Refining a nanobody against an arginine-ringed tryptophan patch

The surface considered here sets a mixed chemical problem. At its centre lies a nonpolar patch made of a tryptophan, a phenylalanine and several alanines, which rewards close packing and punishes buried charge that has no partner. Around it stand several arginines and a few acidic residues, which call for polar or oppositely charged partners. A good binder has to satisfy both without letting one spoil the other.

The target is a DUF3833 family protein from Candidatus Odyssella sp., and the sequence shown may be one domain of it. The binder is a nanobody, a single antibody domain that makes contact mainly through three loops, CDR1, CDR2 and CDR3. No binding was measured: the structures and the effects described all come from a structure prediction model. Residues are numbered sequentially along each chain, not by an antibody scheme.

Target sequence: MDAISADCARLPAKALGAFAFEEFFLGSIGGSGFVEDRRGRVRRAFTVEMQGYWSGPDFVLDEVFRFRDGEIQRRSWRVTCAGGGRYWAAADDIVGFAEGTAGPGSIRWRYRLLVPVGRRKIAISFDDRMHLMDDGTLLDVSDMRKFGIRVGRLVLALARRP
Starting nanobody: QVQLVESGGGVVQTGDSLMLSCTVSGHISSYSIMGWFRQTPRKQREFVAAIITGTGATIYGNSVKGRFTVSRDNAKNMVYLRMNSLKPEDTAVYFCAVRDPDDDSGDGSLSFEYWGQGTQVTVSS

In the starting model, I33, A50, I52 and I59 of the nanobody packed on target W88, and F47, I59 and F112 packed on target F97. Around them, R99 formed a salt bridge with target E99, K65 formed one with target D58, and N62 hydrogen-bonded to target R78 and D92. Each mutant below was compared with the parent, meaning the best design up to that point.

The first mutant carried I51A + T58Y + I59V in CDR2 and L110Q in CDR3. It was predicted to be far worse, so the parent stayed as it was. In the parent, I59 packed on target W88, A89, A90 and F97, and L110 packed on target R112, while I51 and T58 made only slight contact. The mutant had no reliable modelled placement, so its new contacts cannot be read. Trimming nonpolar bulk over a nonpolar patch may have contributed, but the four substitutions were not separated.

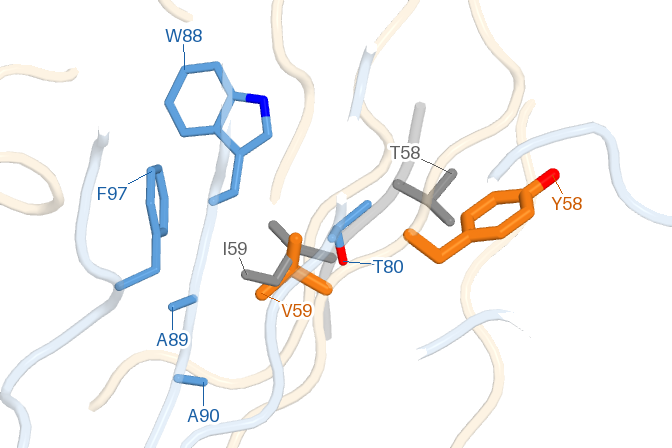
Substitutions I59V and T58Y near target W88, A89, A90, F97 and T80, with the old side chains gray, the new ones orange and the target's residues blue. The close-ups each come from a single predicted structure, whose polar contacts are dashed; only those that persist from model to model count as bonds in the text.

The next mutant combined Y31S in CDR1, I52N in CDR2, and P101N + S105W in CDR3. It came out ahead in the prediction and became the parent. Y31 had only grazed target R86, and S31 made no lasting contact. N52 kept the packing on target W88 but lost that on A82, and N101 touched R86 as lightly as P101 had. The clearest gain was W105, which packed on target R110 where S105 had made only slight contact. A broad aromatic ring can lie well against an arginine side chain, which may have helped, although the whole pose shifted and the credit belongs to the set.

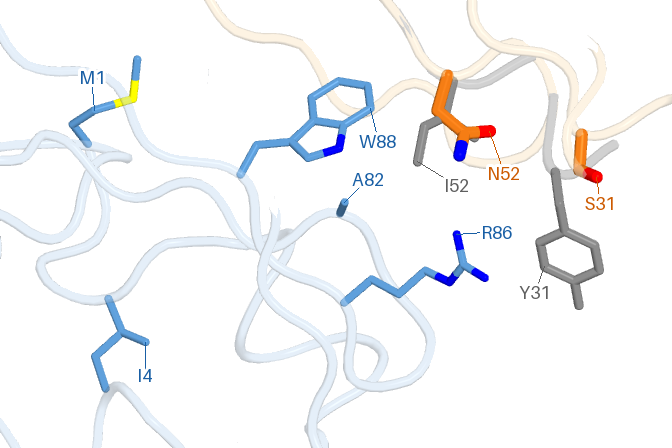
Substitutions I52N and Y31S, shown with target A82, R86, W88, M1 and I4.

On that parent, S31E + I33P in CDR1 were joined with N101Y in CDR3. This mutant was superior by the score, and all three substitutions were carried forward. E31 lightly touched target G83 and G84, and P33 still packed on W88, as I33 had. Y101 changed most, packing on target R86 and E99 and hydrogen-bonding to E99. Tyrosine offers both a ring and a hydroxyl, which plausibly suits a spot where an arginine and an acid sit together. The pose moved again, and two unchanged residues gained contacts: the N52 side chain hydrogen-bonded to the backbone of target A82, while T55 packed on L11 and used its own backbone to hydrogen-bond to R10.

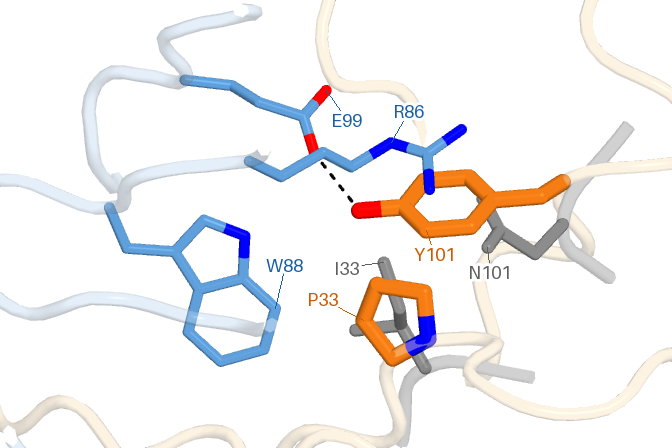
Substitutions N101Y and I33P beside target R86, W88 and E99.

Then came P33E in CDR1, I59V in CDR2 and L110T in CDR3. Together they were predicted to be strongly harmful, and the parent was kept. P33 had packed on target W88, I59 on W88, A89, A90 and F97, and L110 on E99. The mutant had no dependable pose. A glutamate at position 33 would bring a charge to a tryptophan surface that offers it little in return, a likely cost, though the other two substitutions may share the blame.

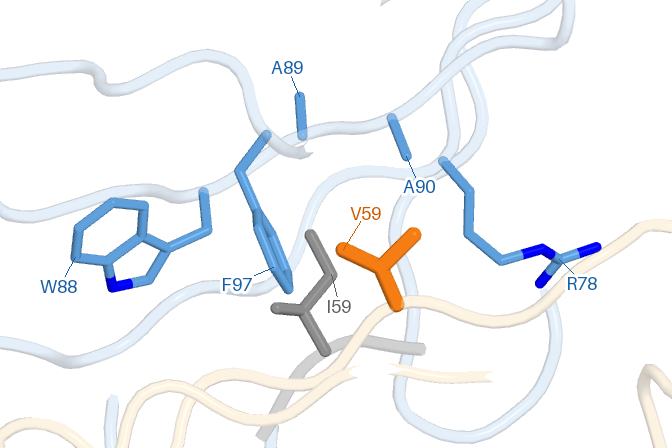
Substitution I59V near target W88, A89, A90, F97 and R78.

A single substitution followed, T55Y in CDR2. It was expected to help by a large margin, and Y55 joined the parent. Because nothing else changed, the effect belongs to this position. T55 had packed on target L11, and its side chain had hydrogen-bonded to the backbone of A82. Y55 gave up that hydrogen bond but packed on L11, A82, G83 and G84, and its backbone kept the hydrogen bond to R10. The larger aromatic surface probably explains much of the gain. Elsewhere, E31 now formed a salt bridge with target R86, P33 also packed on F97, and L110 also packed on Y111, while A50 lost its packing on W88.

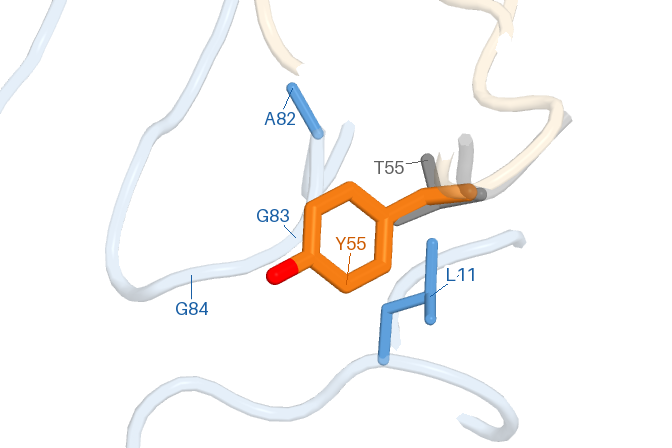
Substitution T55Y over target L11, A82, G83 and G84.

Three CDR3 substitutions came next: Y101I + S109M + F112Y. The mutant fell far behind in the prediction and was dropped. Y101 had packed on target R86 and E99 and hydrogen-bonded to W88 and E99, whereas I101 kept only the packing on R86. M109 gained packing on target S125, where S109 had made no steady contact. F112 had packed on target F97, but Y112 only grazed it. Isoleucine has no polar group in its side chain to replace the tyrosine's hydrogen bonds, which may account for part of the loss.

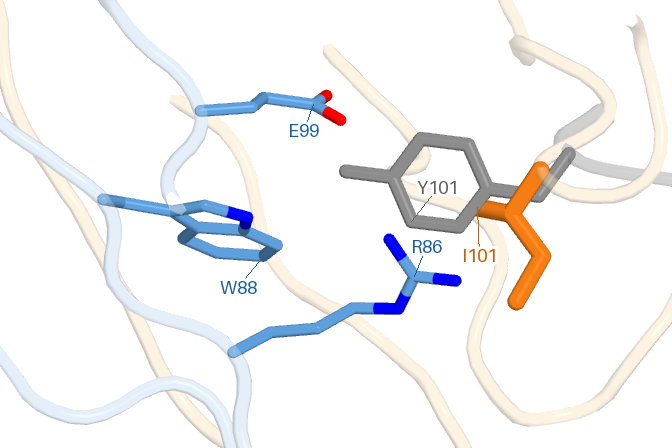
Substitution Y101I beside target R86, W88 and E99.

Another mutant carried A57K in CDR2 and R99K + Y101E + S109Q in CDR3. It was inferior by the score, and by a wide margin, so the parent stood. A57 had packed on target A82, R99 had packed on E99 and formed a salt bridge with it, and Y101 had contacted R86, W88 and E99. S109 had made no steady contact. The model did not settle on a placement for the mutant. One plausible problem is that E101 would set a negative charge near target E99, but four changes were made at once.

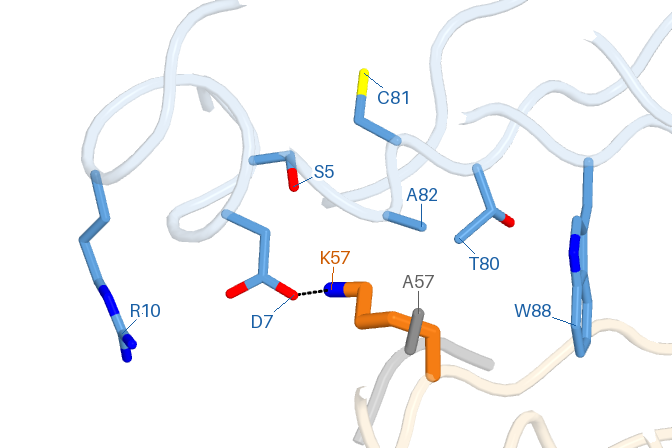
Substitution A57K near target A82, with S5, D7, R10, T80, C81 and W88 also drawn.

The pair N52I in CDR2 and Y101P in CDR3 was then tried. It was predicted to be far worse, and neither substitution was kept. N52 had packed on target W88 and hydrogen-bonded through its side chain to the backbone of A82; Y101 had its packing and hydrogen bonds at R86, W88 and E99. No trustworthy pose emerged. Neither isoleucine nor proline has a side chain that can form hydrogen bonds, so the loss of polar contacts is a reasonable suspicion. Both residues had occupied these positions in the starting design, but in a different setting.

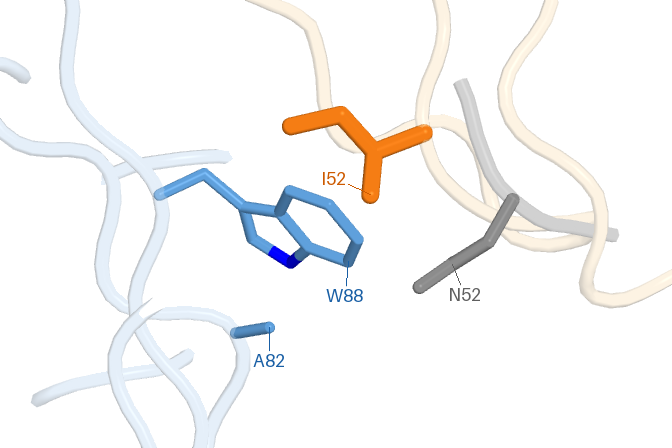
Substitution N52I at target A82 and W88.

Two glycines were replaced in the following mutant, G56P in CDR2 and G106R in CDR3. The change was expected to hurt badly, and the parent was retained. G56 had lightly touched target R10, while P56 brushed I4, S5 and A6 instead. G106 had been close to target R108 and R110, and R106 held no steady contact. The pose shifted: Y55 lost its backbone hydrogen bond to R10 and its packing on G84, and R99 lost its packing on E99. Proline's rigidity right beside Y55 may have disturbed that loop, though G106R could have contributed.

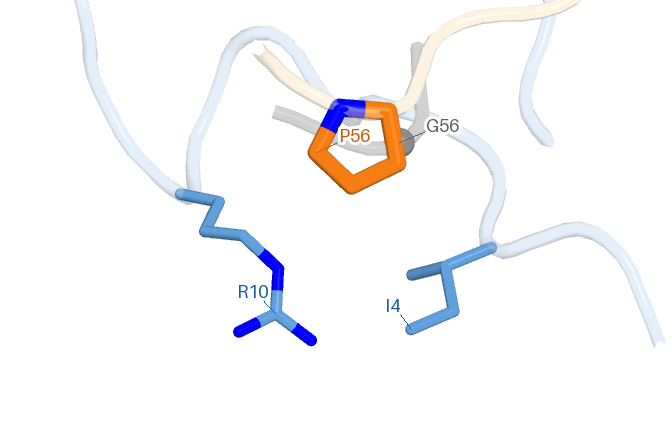
Substitution G56P near target I4 and R10.

N52P + Y55S in CDR2 were combined with R99K + L110S in CDR3. The result was a far worse prediction, and the parent was unchanged. Lost from view were the N52 contacts with target A82 and W88, the Y55 packing on L11, A82, G83 and G84, the R99 salt bridge with E99, and the L110 packing on E99, R110 and Y111. The mutant had no reliable placement. Serine is much smaller than the tyrosine or leucine it replaced, so lost packing is a likely factor.

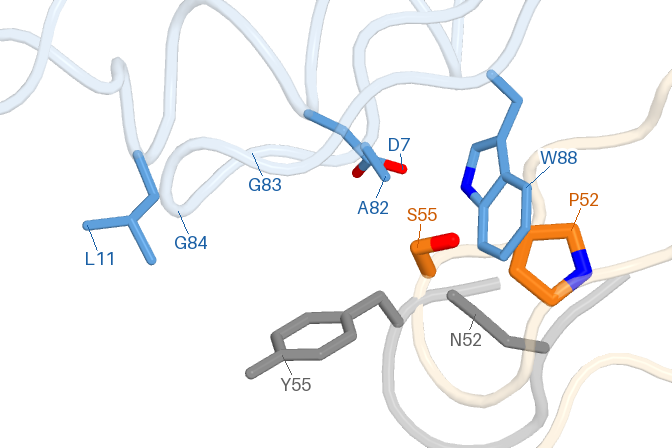
Substitutions Y55S and N52P, with target L11, A82, G83, G84, W88 and D7.

G56A in CDR2 and R99H in CDR3 made up the next mutant. It was predicted to be harmful, again to a large degree, and was not carried forward. G56 had made only slight contact with target R10, whereas R99 had packed on E99 and bridged it. No confident placement was found. Histidine is mostly uncharged near neutral pH and could weaken the pairing with E99. That cannot be the whole account of this position, since lysine keeps the charge and also appeared only in losing combinations.

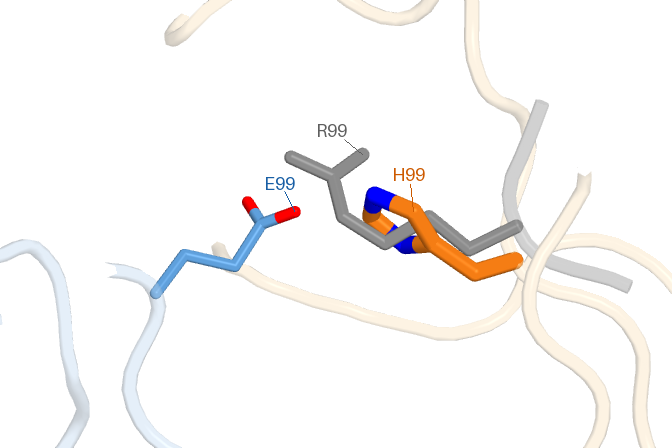
Substitution R99H facing target E99.

N52P + Y55S were then tested without any CDR3 change. The pair came out far behind the parent, which stayed in place. The contacts at stake were the same as before, N52 with target A82 and W88, and Y55 with R10, L11, A82, G83 and G84, and the mutant's pose was again unsettled. The two CDR2 substitutions are therefore enough for a large predicted loss, although their separate shares remain unknown. Less polar reach at 52 and less aromatic surface at 55 would both fit.

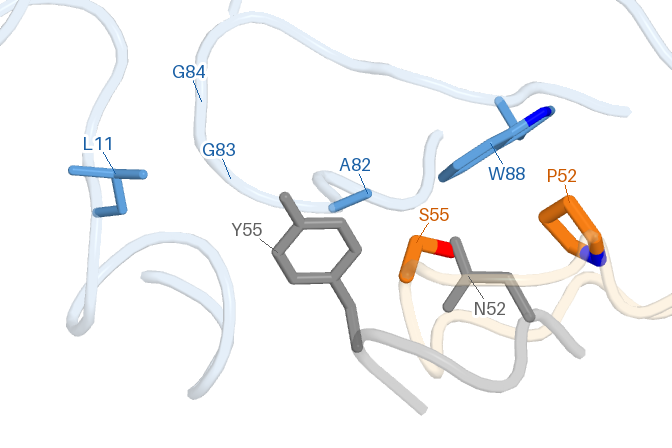
Substitutions Y55S and N52P at target L11, A82, G83, G84 and W88.

Four larger side chains came together in P33L in CDR1, A50L + G56W in CDR2 and G108Y in CDR3. This mutant was far inferior by the score, and the parent held. P33 had packed on target W88 and F97, A50 had packed on F97, G56 had only grazed R10, and G108 had made no steady contact. The mutant had no dependable pose. Crowding is a plausible cause, since leucine and tryptophan need room that proline, alanine and glycine do not, but no single position can be blamed.

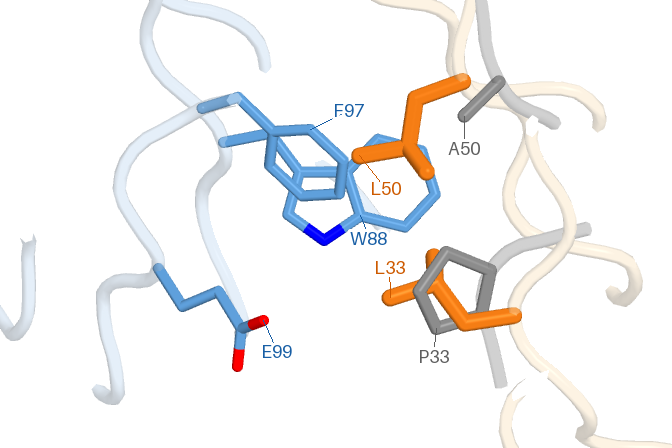
Substitutions P33L and A50L, laid onto the earlier design's pose, near target W88, F97 and E99.

A57D in CDR2 was tried alone. It was predicted to be far worse, and A57 remained. Here the effect can be assigned to one position. A57 had packed on target A82, a small nonpolar contact, and no reliable placement was found for D57. Aspartate's charge would gain nothing from an alanine side chain and would lose contact with water, which probably makes it a poor replacement.

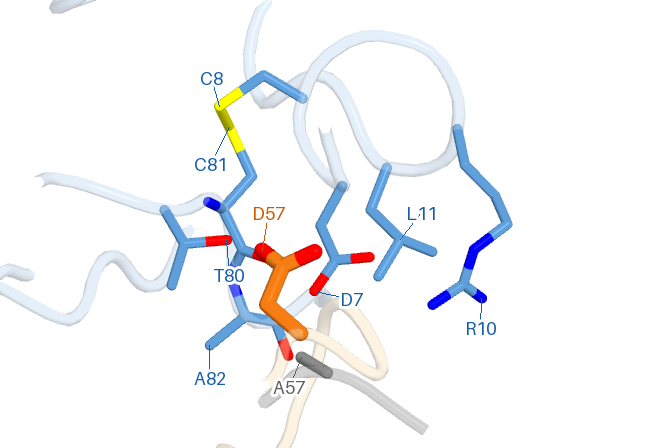
Substitution A57D, laid onto the earlier design's pose, near target A82, with D7, C8, R10, L11, T80 and C81 also drawn.

S109G + S111E in CDR3 formed another pair. It was predicted to be helpful, a plain gain, and both substitutions entered the parent. Position 109 had no steady contact before or after. S111 had none either, but E111 formed a salt bridge with target R112, and the unchanged D104 gained one with R110. Adding negative charge near these arginines is a sensible explanation, although G109 was never tested separately.

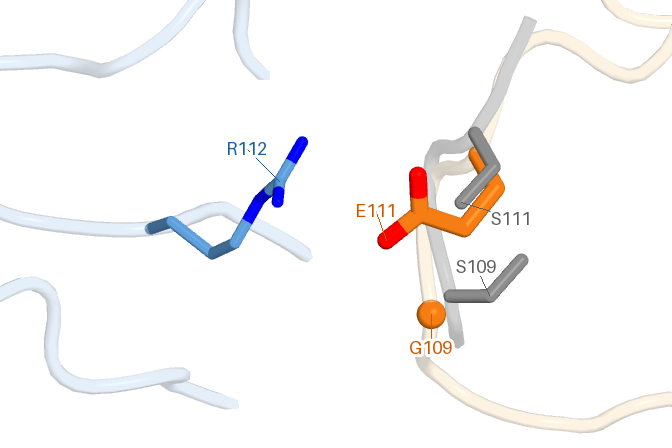
Substitutions S109G and S111E, with target R112.

That mutant was the overall best, and its prediction was far better than that of the starting design. It differs from the start by Y31E, I33P, I52N, T55Y, P101Y, S105W, S109G and S111E.

Final nanobody: QVQLVESGGGVVQTGDSLMLSCTVSGHISSESPMGWFRQTPRKQREFVAAINTGYGATIYGNSVKGRFTVSRDNAKNMVYLRMNSLKPEDTAVYFCAVRDYDDDWGDGGLEFEYWGQGTQVTVSS

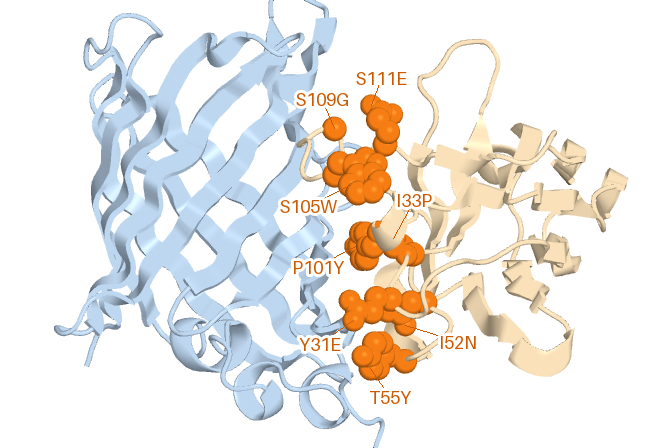
The whole final complex, with the target in pale blue, the nanobody in pale orange and the side chains that differ from the start as orange spheres.

Taken together, the predictions favor a binder that packs on the centre of this site and pairs charges at its edge. Over target W88 and F97 they favor compact nonpolar side chains: P33, A50, I59 and F112. Changes at these positions appeared only in losing mutants once P33 was in place, but always in company, so the need for each is likely, not proven. The clearest lessons come from single substitutions. Position 55 wants a large aromatic such as tyrosine over L11, G83 and G84, and position 57 wants a small, uncharged residue against A82, with aspartate to be avoided. At position 52, asparagine pairs a hydrogen bond to the A82 backbone with packing on W88. At position 101, tyrosine serves R86, W88 and E99 together; isoleucine, glutamate and proline there all fell in losing combinations.

At the rim, acids suit the arginines: E31 pairs with R86, D104 with R110 and E111 with R112. R99 answers the acidic E99, and neither lysine nor histidine appeared there in a winning mutant. W105 arrived in a favorable set, but its packing on R110 is not among the final model's main contacts, so its value is less certain. The predictions advise against unpaired charge over the nonpolar centre, and they urge caution with bulk or rigidity at G56, where alanine, proline and tryptophan all came in losing mutants.